# Designing a nanobody against an Azospirillum antitoxin

The target is an antitoxin from Azospirillum, or possibly one domain of it. Its binding site is mostly helical and mixes alanine-rich patches with many acidic side chains.

Target sequence: MATRHEDSPEHKKAHDLAEQALDKAAGGDPRKARDLIEEAKSIDPKIGEEMAREAAEDQKKADKFVDKTDR

Starting nanobody: QVQLQESGGGLVQAGGSLRLSCAASGNIFEFFPVGWYRQAPGKEREFVAGIAMFDYTTYADSVKGRFTISRDNAKNTVYLQMNSLKPEDTAVYYCAVRIRRGSSRGDARNYWGQGTQVTVSS

Folding the sequences together gives this model.
Amino acid sequence: MATRHEDSPEHKKAHDLAEQALDKAAGGDPRKARDLIEEAKSIDPKIGEEMAREAAEDQKKADKFVDKTDR
Amino acid sequence: QVQLQESGGGLVQAGGSLRLSCAASGNIFEFFPVGWYRQAPGKEREFVAGIAMFDYTTYADSVKGRFTISRDNAKNTVYLQMNSLKPEDTAVYYCAVRIRRGSSRGDARNYWGQGTQVTVSS
């Protein structure tokens, strides 16, 4: 049985760790956020490219609309 | 409260170089995606370059090979090195960061700087 990369236990764990890192960073704990990021990268190196692509698409949408928090 | 301050804009001859800086309060650029955008008079704001977690970078096709985005986490600063500048690069350049908690939360916010003018003369 073939497992798609997005469904692999490694990918799911790395993604979850990256999401936890964002929560820690937003909550003022950059040291823990950094530890979680390093762990995620060690498990699935592709997680960073995946998240970067998602972030770039979100940033493009923000470019098209007046942000409630800008200005 | 996230505050961004751009600097490094100015007037430069075609073929020249400039380095833009975007400094933030707090330790945010290490974790959240940061982008440079530009807007020329009469045009829509367009994406130029971005850097995300894990140091992954993205560039608009029009600037690939000429512009380089980088980050200095110790200074909480992102840079845009612009080489081989052309008159069509003339614009106001903005940095922005998108801060969100985990994707299931849906509470992302965009924070923008006030912009810095780049003018490239022929």
């Amino acid at each position: 049985m073939a497992t798609r990369h997005e469904d692999s236990p490694e990918h799911k764990k790395a993604h979850d760790l990256a999401e936890q890192a964002l929560d820690k960073a937003a909550g003022g704990d950059p040291r823990k956020a950094r530890d979680l990021i390093e762990e995620a990268k060690s498990i699935d190196p592709k997680i960073g490219e995946e998240m970067a692509r998602e972030a770039a698409e979100d940033q493009k949408k923000a470019d098209k609309f007046v942000d409630k928090t800008d200005r | 409260q996230v505050q961004l301050q751009e600097s490094g804009g100015g007037l430069v001859q075609a073929g020249g170089s400039l380095r833009l800086s975007c400094a933030a309060s707090g330790n945010i650029f290490e974790f959240f995606p940061v982008g440079w955008y530009r807007q020329a008079p009469g045009k829509e704001r367009e994406f130029v370059a971005g850097i995300a977690m894990f140091d992954y970078t993205t560039y608009a096709d029009s600037v690939k090979g000429r512009f380089t985005i980088s980050r200095d986490n110790a200074k909480n600063t992102v840079y845009l090195q612009m080489n081989s500048l052309k008159p069509e690069d003339t614009a106001v350049y903005y940095c922005a960061v998108r801060i969100r908690r985990g994707s299931s939360r849906g509470d992302a916010r965009n924070y923008w700087g006030q912009g810095t003018q780049v003018t490239v003369s022929s």

All structures here are modelled, so every binding effect is a prediction, not a measurement. Numbering runs sequentially along each chain, without an antibody scheme. Each mutant is made from, and compared with, the reference: the best design so far.

## Mutant 1

Problem: Is F31L/P33L/R101P likely to gain or lose affinity?

Solution: It is likely to lose affinity. In the reference, CDR1's Phe31 nestles among target Ala25, Pro30, Ala33, Arg34 and Ile37, while CDR3's Arg101 rests on target Ala26. The mutant cannot be placed reliably. Losing the ring may be responsible, but no mutation is isolated.

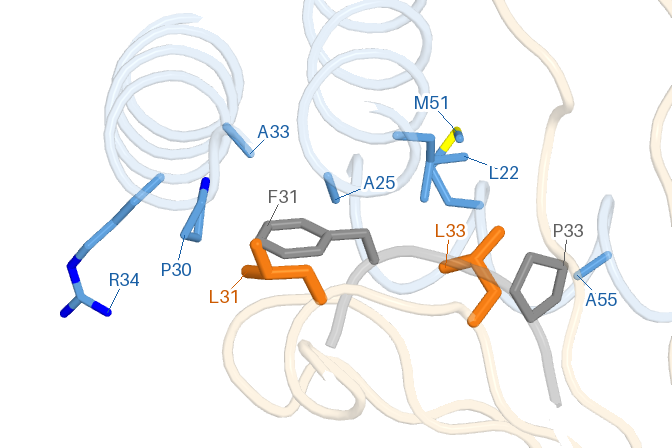
F31L/P33L near target Ala25, Pro30, Arg34 and Ala55, with old side chains gray, new ones orange and target residues blue. Throughout, dashed lines are the polar contacts of just the one model drawn; the text counts only contacts that most of the models share.

## Mutant 2

Problem: How does F54M/R109F affect complex formation?

Solution: It is predicted to leave it about the same. In CDR2, Met54 meets target Ile37, Lys41 and Gly48 just as phenylalanine does, suggesting that a ring is unnecessary here. Neither side chain at binder position 109 makes steady contact.

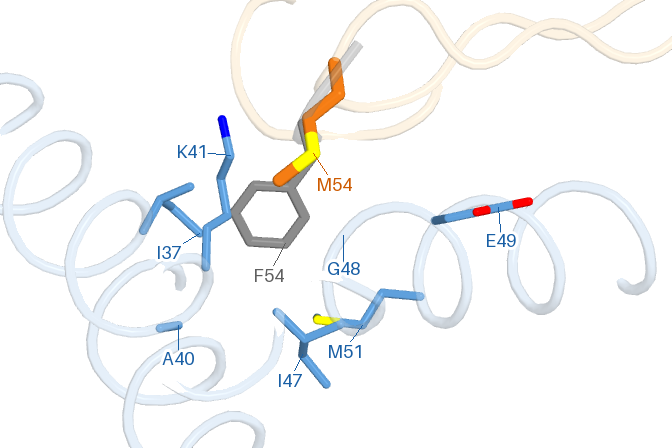
F54M near target Ile37, Lys41 and Gly48.

## Mutant 3

Problem: How does F54H/R100Y rate for binding?

Solution: Neutral, most likely. The binder's His54 keeps target Lys41 and Gly48 but loses Ile37. Its Tyr100 trades a salt bridge with target Glu19 for contact with Leu22. A new bridge from binder Arg105 to target Glu54 may offset these and other losses.

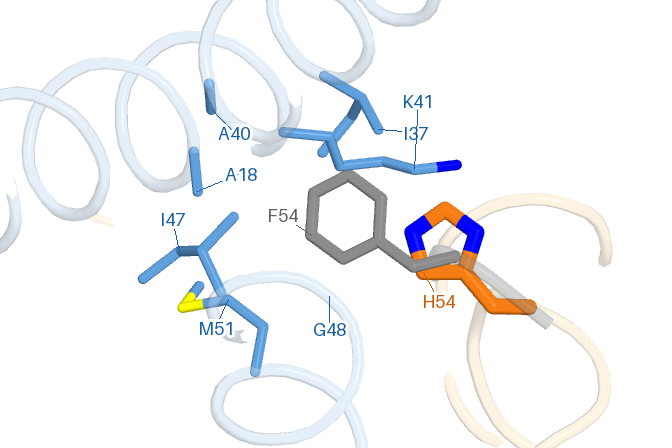
F54H near target Ile37, Lys41 and Gly48.

## Mutant 4

Problem: Does N27Y/E30D/R101I bind tighter, looser or the same?

Solution: About the same, by prediction. In CDR1, Tyr27 settles against target Pro30, and the shorter Asp30 preserves the salt bridge to target Arg34. In CDR3, Ile101 loses target Ala26, while Arg100 gains a bridge to target Asp23. Gains and losses seem to cancel.

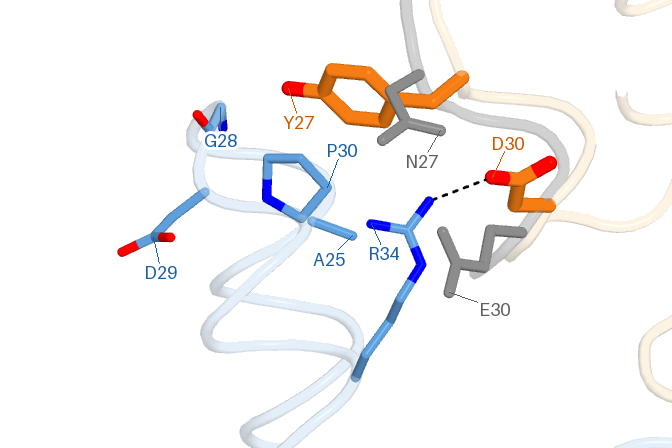
N27Y/E30D near target Pro30 and Arg34.

## Mutant 5

Problem: How does predicted affinity change with F31I/R100W/S103K?

Solution: It falls. The binder gives up both the Phe31 ring and Arg100's bridge to target Glu19, and no dependable complex emerges. Mutant 3 tolerates an aromatic residue at 100, so suspicion leans toward position 31, though Lys103 could contribute.

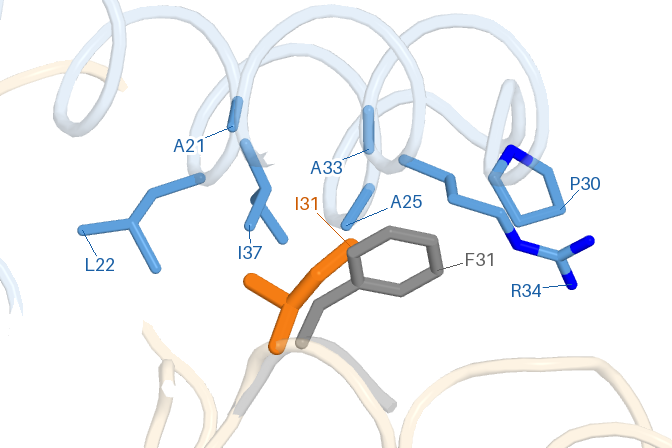
F31I near target Ala25, Pro30, Arg34 and Ile37.

## Mutant 6

Problem: Is P33L/G102R likely to gain or lose affinity?

Solution: It is likely to gain affinity, and becomes the reference. Binder Leu33 presses against target Ala55 and Gln59, which proline only grazes. Binder Arg102 keeps glycine's backbone hydrogen bond to target Asp23, lies along Glu19 and forms a salt bridge with Asp16. A long positive side chain suits this acidic stretch, but the binder also shifts, and neither mutation earns sole credit.

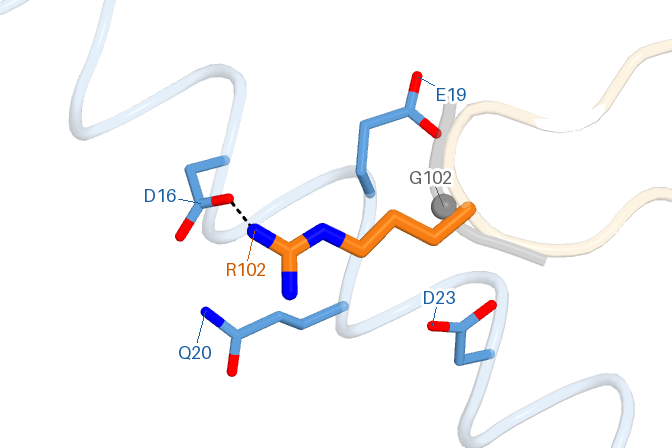
G102R near target Asp16, Glu19 and Asp23.

## Mutant 7

Problem: How does Y56R/I99V affect complex formation?

Solution: It is predicted to disfavour it. CDR2's Tyr56 lies against target Glu49 and Ala52, whereas arginine only brushes Ala52. Binder Val99 gains contact with target Ala26, but binder Asn110 loses its hydrogen bond to target Gln59, and framework Glu44 approaches the like-charged target Asp67. Any of these may matter.

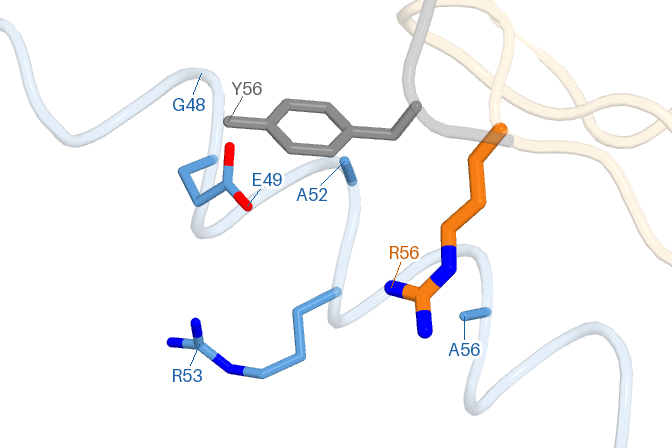
Y56R near target Glu49, Ala52 and Arg53.

## Mutant 8

Problem: How does R98K/R100S rate for binding?

Solution: Very harmful, most likely. In the reference, CDR3's Arg98 and Arg100 form salt bridges with target Asp58 and Glu19, respectively. The mutant has no trustworthy placement. Lysine keeps the charge but lacks arginine's broad hydrogen-bonding tip, and serine offers neither reach nor charge.

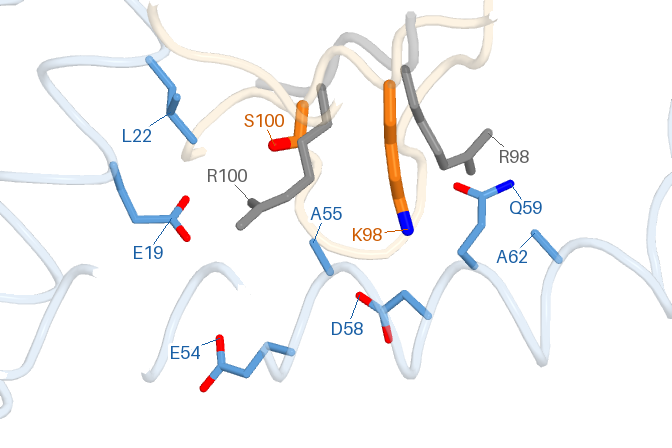
R98K/R100S near target Glu19, Asp58 and Gln59.

## Mutant 9

Problem: Does F31L/L33A bind tighter, looser or the same?

Solution: Much looser, by prediction. Both CDR1 side chains shrink, and the binding geometry becomes uncertain. Leucine probably cannot fill the space of the binder's Phe31, while alanine offers less surface to target Ala55 and Gln59.

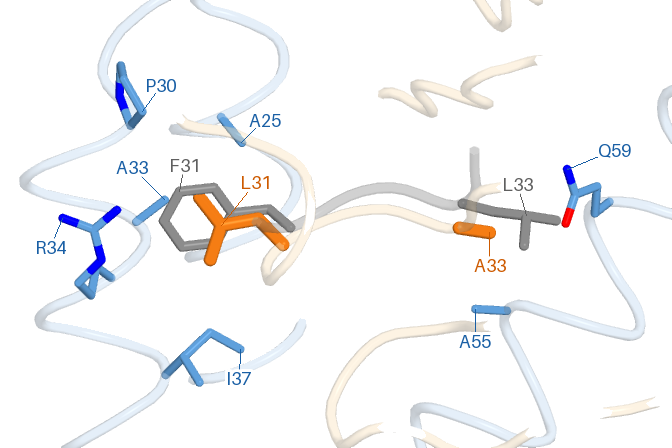
F31L/L33A near target Pro30, Ile37, Ala55 and Gln59.

## Mutant 10

Problem: How does predicted affinity change with M53L/F54A/N110T?

Solution: It rises sharply, making this the reference. Binder position 53 moves from target Ile37 to Gly48, and Ala54 sits against target Gly48 and Glu49, leaving Lys41. Binder Thr110 drops the hydrogen bond to target Gln59. Elsewhere, binder Leu33 gains target Ala56, and binder Arg98 gains target Ala62. A trimmer CDR2 may let the surfaces seat better, although the three effects cannot be separated.

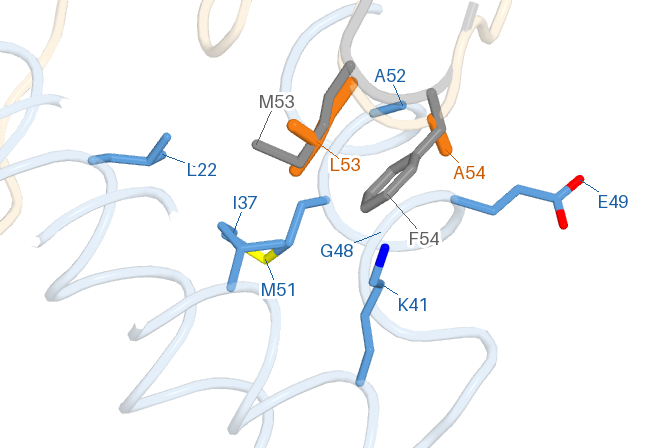
M53L/F54A near target Ile37, Lys41, Gly48 and Glu49.

## Mutant 11

Problem: Is E30L/F31I/R109K likely to gain or lose affinity?

Solution: It is likely to lose a great deal, and no convincing complex forms in the model. Leucine cannot reproduce binder Glu30's salt bridge with target Arg34, and the neighbouring ring disappears too. Binder position 109 has no steady contact to lose, so CDR1 is the likelier cause.

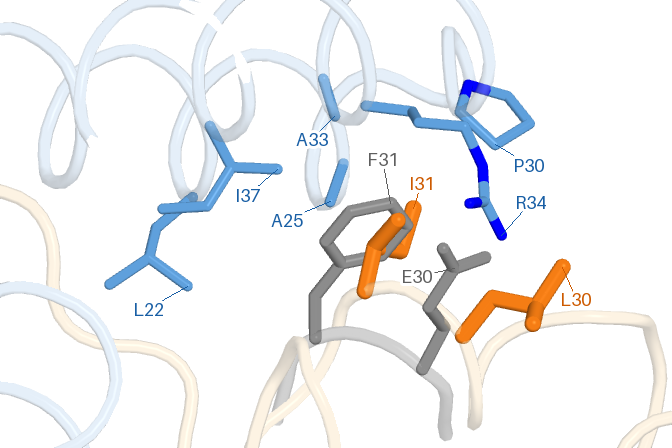
E30L/F31I near target Pro30, Arg34 and Ile37.

## Mutant 12

Problem: How does L53I/R105G affect complex formation?

Solution: It is predicted to disfavour it. Binder Ile53 exchanges target Gly48 for Ile37, Met51 and Ala52, while binder Leu33 loses target Ala56. Branching near the backbone may alter the seating. Position 105 makes no steady contact either way, though glycine could loosen CDR3.

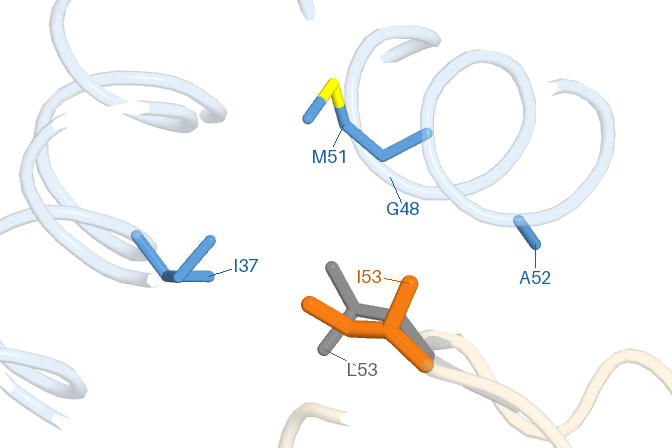
L53I near target Ile37, Gly48, Met51 and Ala52.

## Mutant 13

Problem: How does R101A/S104L/R109K rate for binding?

Solution: Beneficial, most likely, and it becomes the reference. Binder position 101 gives up target Ala26, including a hydrogen bond to its backbone, and touches Leu22 instead. Binder Ser103 now hydrogen-bonds to target Asp23, and binder Arg100 moves from target Glu19 to Asp58. Neither Leu104 nor Lys109 of the binder makes steady contact, so the gain may come from a rearranged CDR3.

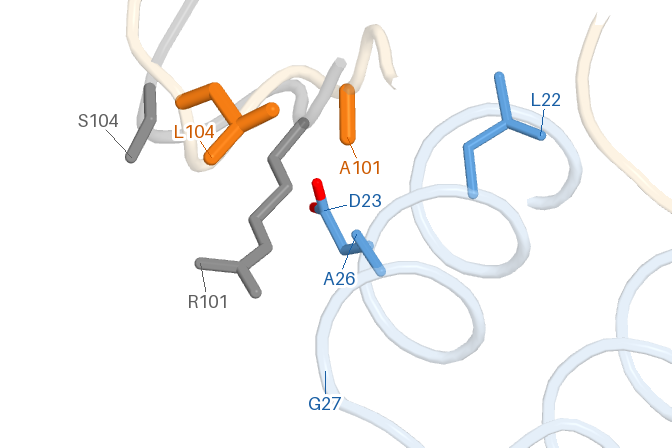
R101A/S104L near target Leu22, Asp23 and Ala26.

## Mutant 14

Problem: Does L53F/A101S bind tighter, looser or the same?

Solution: Much looser, by prediction. Binder Phe53 reaches target Ile37 and Lys41 as well as Gly48, and binder Ser101 adds a hydrogen bond to target Asp23. However, binder Ala54 leaves target Gly48, and binder Glu30 fits less snugly against target Arg34. The ring may prop the surfaces apart despite the added contacts.

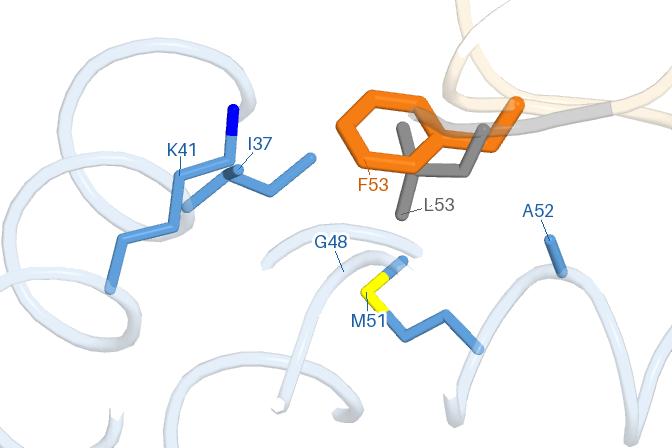
L53F near target Ile37, Lys41 and Gly48.

## Mutant 15

Problem: How does predicted affinity change with F31Y/L53F/R100Y?

Solution: It falls steeply, leaving no reliable arrangement to inspect. Binder Tyr31 brings a hydroxyl to a largely nonpolar patch, position 53 grows bulkier, and Tyr100 cannot keep the salt bridge to target Asp58. Each is a plausible cause.

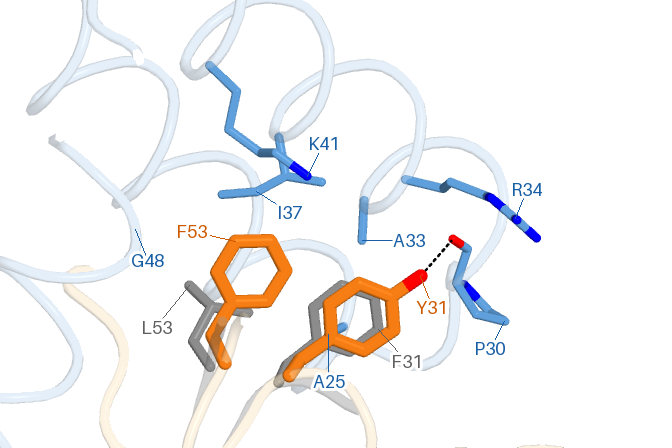
F31Y/L53F near target Pro30, Arg34, Ile37 and Gly48.

## Mutant 16

Problem: Is L33F/R102A/A108L likely to gain or lose affinity?

Solution: It is likely to lose heavily, and the complex cannot be modelled with confidence. Alanine removes binder Arg102's salt bridges to target Asp16 and Asp23. Binder Phe33 may also crowd target Ala55, Ala56 and Gln59, while binder Leu108 adds bulk near target Asp58.

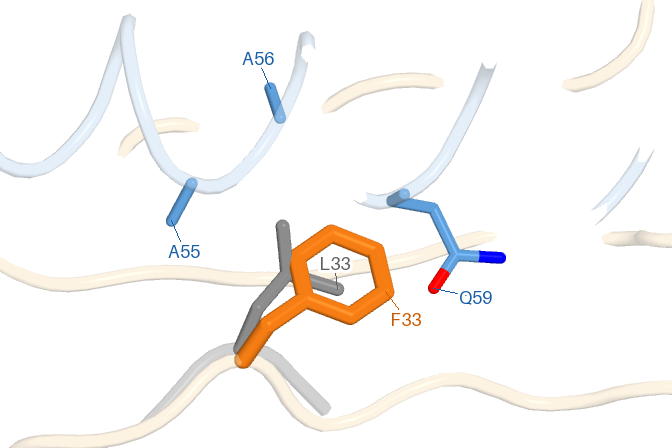
L33F near target Ala55, Ala56 and Gln59.

## Mutant 17

Problem: How does R100A/R102Q/S103L affect complex formation?

Solution: It is predicted to disfavour it. The two CDR3 arginines take with them the salt bridges to target Asp58, Asp16 and Asp23. Binder Leu103 abandons serine's hydrogen bonds to target Asp23 and lies against Glu54, Ala55 and Asp58. Nonpolar contact seems a poor substitute on this acidic surface.

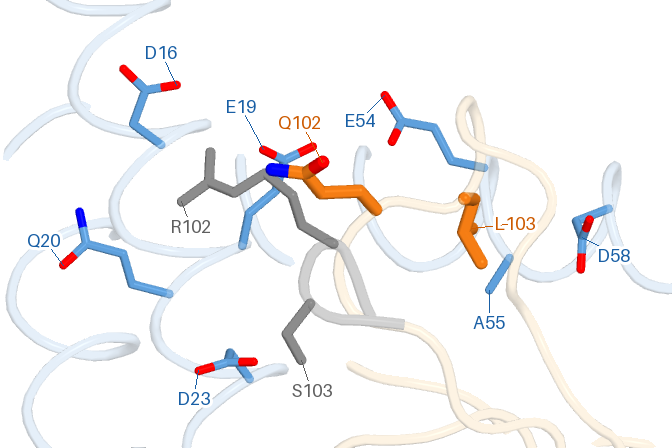
R102Q/S103L near target Asp16, Asp23, Glu54 and Asp58.

## Mutant 18

Problem: How does L53M/Y56K rate for binding?

Solution: Neutral, most likely. The binder's flexible Met53 keeps target Gly48 and adds Ile37 and Met51. Its Lys56 keeps target Ala52 but loses Arg53. Either both mutations are tolerated or their effects cancel.

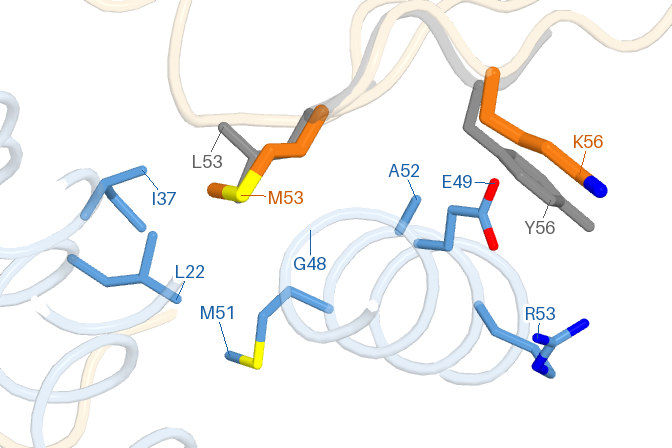
L53M/Y56K near target Ile37, Gly48, Ala52 and Arg53.

## Mutant 19

Problem: Does L53Y/K109R bind tighter, looser or the same?

Solution: Looser, by prediction. Binder Tyr53 adds target Ile37 and Met51, but binder Ala54 loses target Gly48, as it does beside Phe53. With position 109 making no steady contact, the ring is the likelier cause.

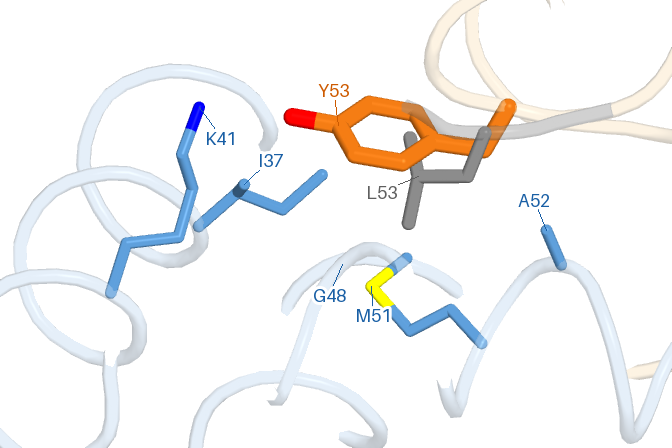
L53Y near target Ile37, Gly48 and Met51.

## The final design

Mutant 13 is the best design, carrying P33L/M53L/F54A/R101A/G102R/S104L/R109K/N110T. Its interface is modelled with confidence, and its predicted binding is far better than the starting nanobody's.

Final sequence: QVQLQESGGGLVQAGGSLRLSCAASGNIFEFFLVGWYRQAPGKEREFVAGIALADYTTYADSVKGRFTISRDNAKNTVYLQMNSLKPEDTAVYYCAVRIRARSLRGDAKTYWGQGTQVTVSS

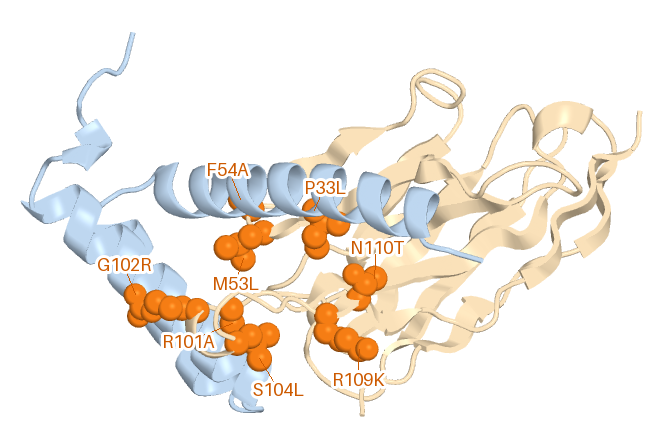
The final complex, with the target pale blue, the binder pale orange and side chains that differ from the start as orange spheres.

## What this target wants

In CDR1, the predictions favor phenylalanine at 31, an acidic residue at 30 for target Arg34, and leucine at 33 against target Ala55, Ala56 and Gln59. Every mutant replacing binder Phe31 fares worse, although each carries other mutations too.

In CDR2, they favor a compact fit around target Gly48, with leucine or methionine at 53 and alanine at 54. Rings and isoleucine at 53 accompany predicted losses, even though they touch more target residues.

In CDR3, they favor arginines at 98 and 100 for target Asp58, and at 102 for target Asp16 and Asp23. Alanine at 101 meets target Leu22, and serine at 103 hydrogen-bonds to target Asp23. Framework Tyr37 adds hydrogen bonds to target Gln59 and Asp63. Overall, the predictions argue against replacing the ring at 31, crowding CDR2 or stripping several polar contacts from CDR3 at once.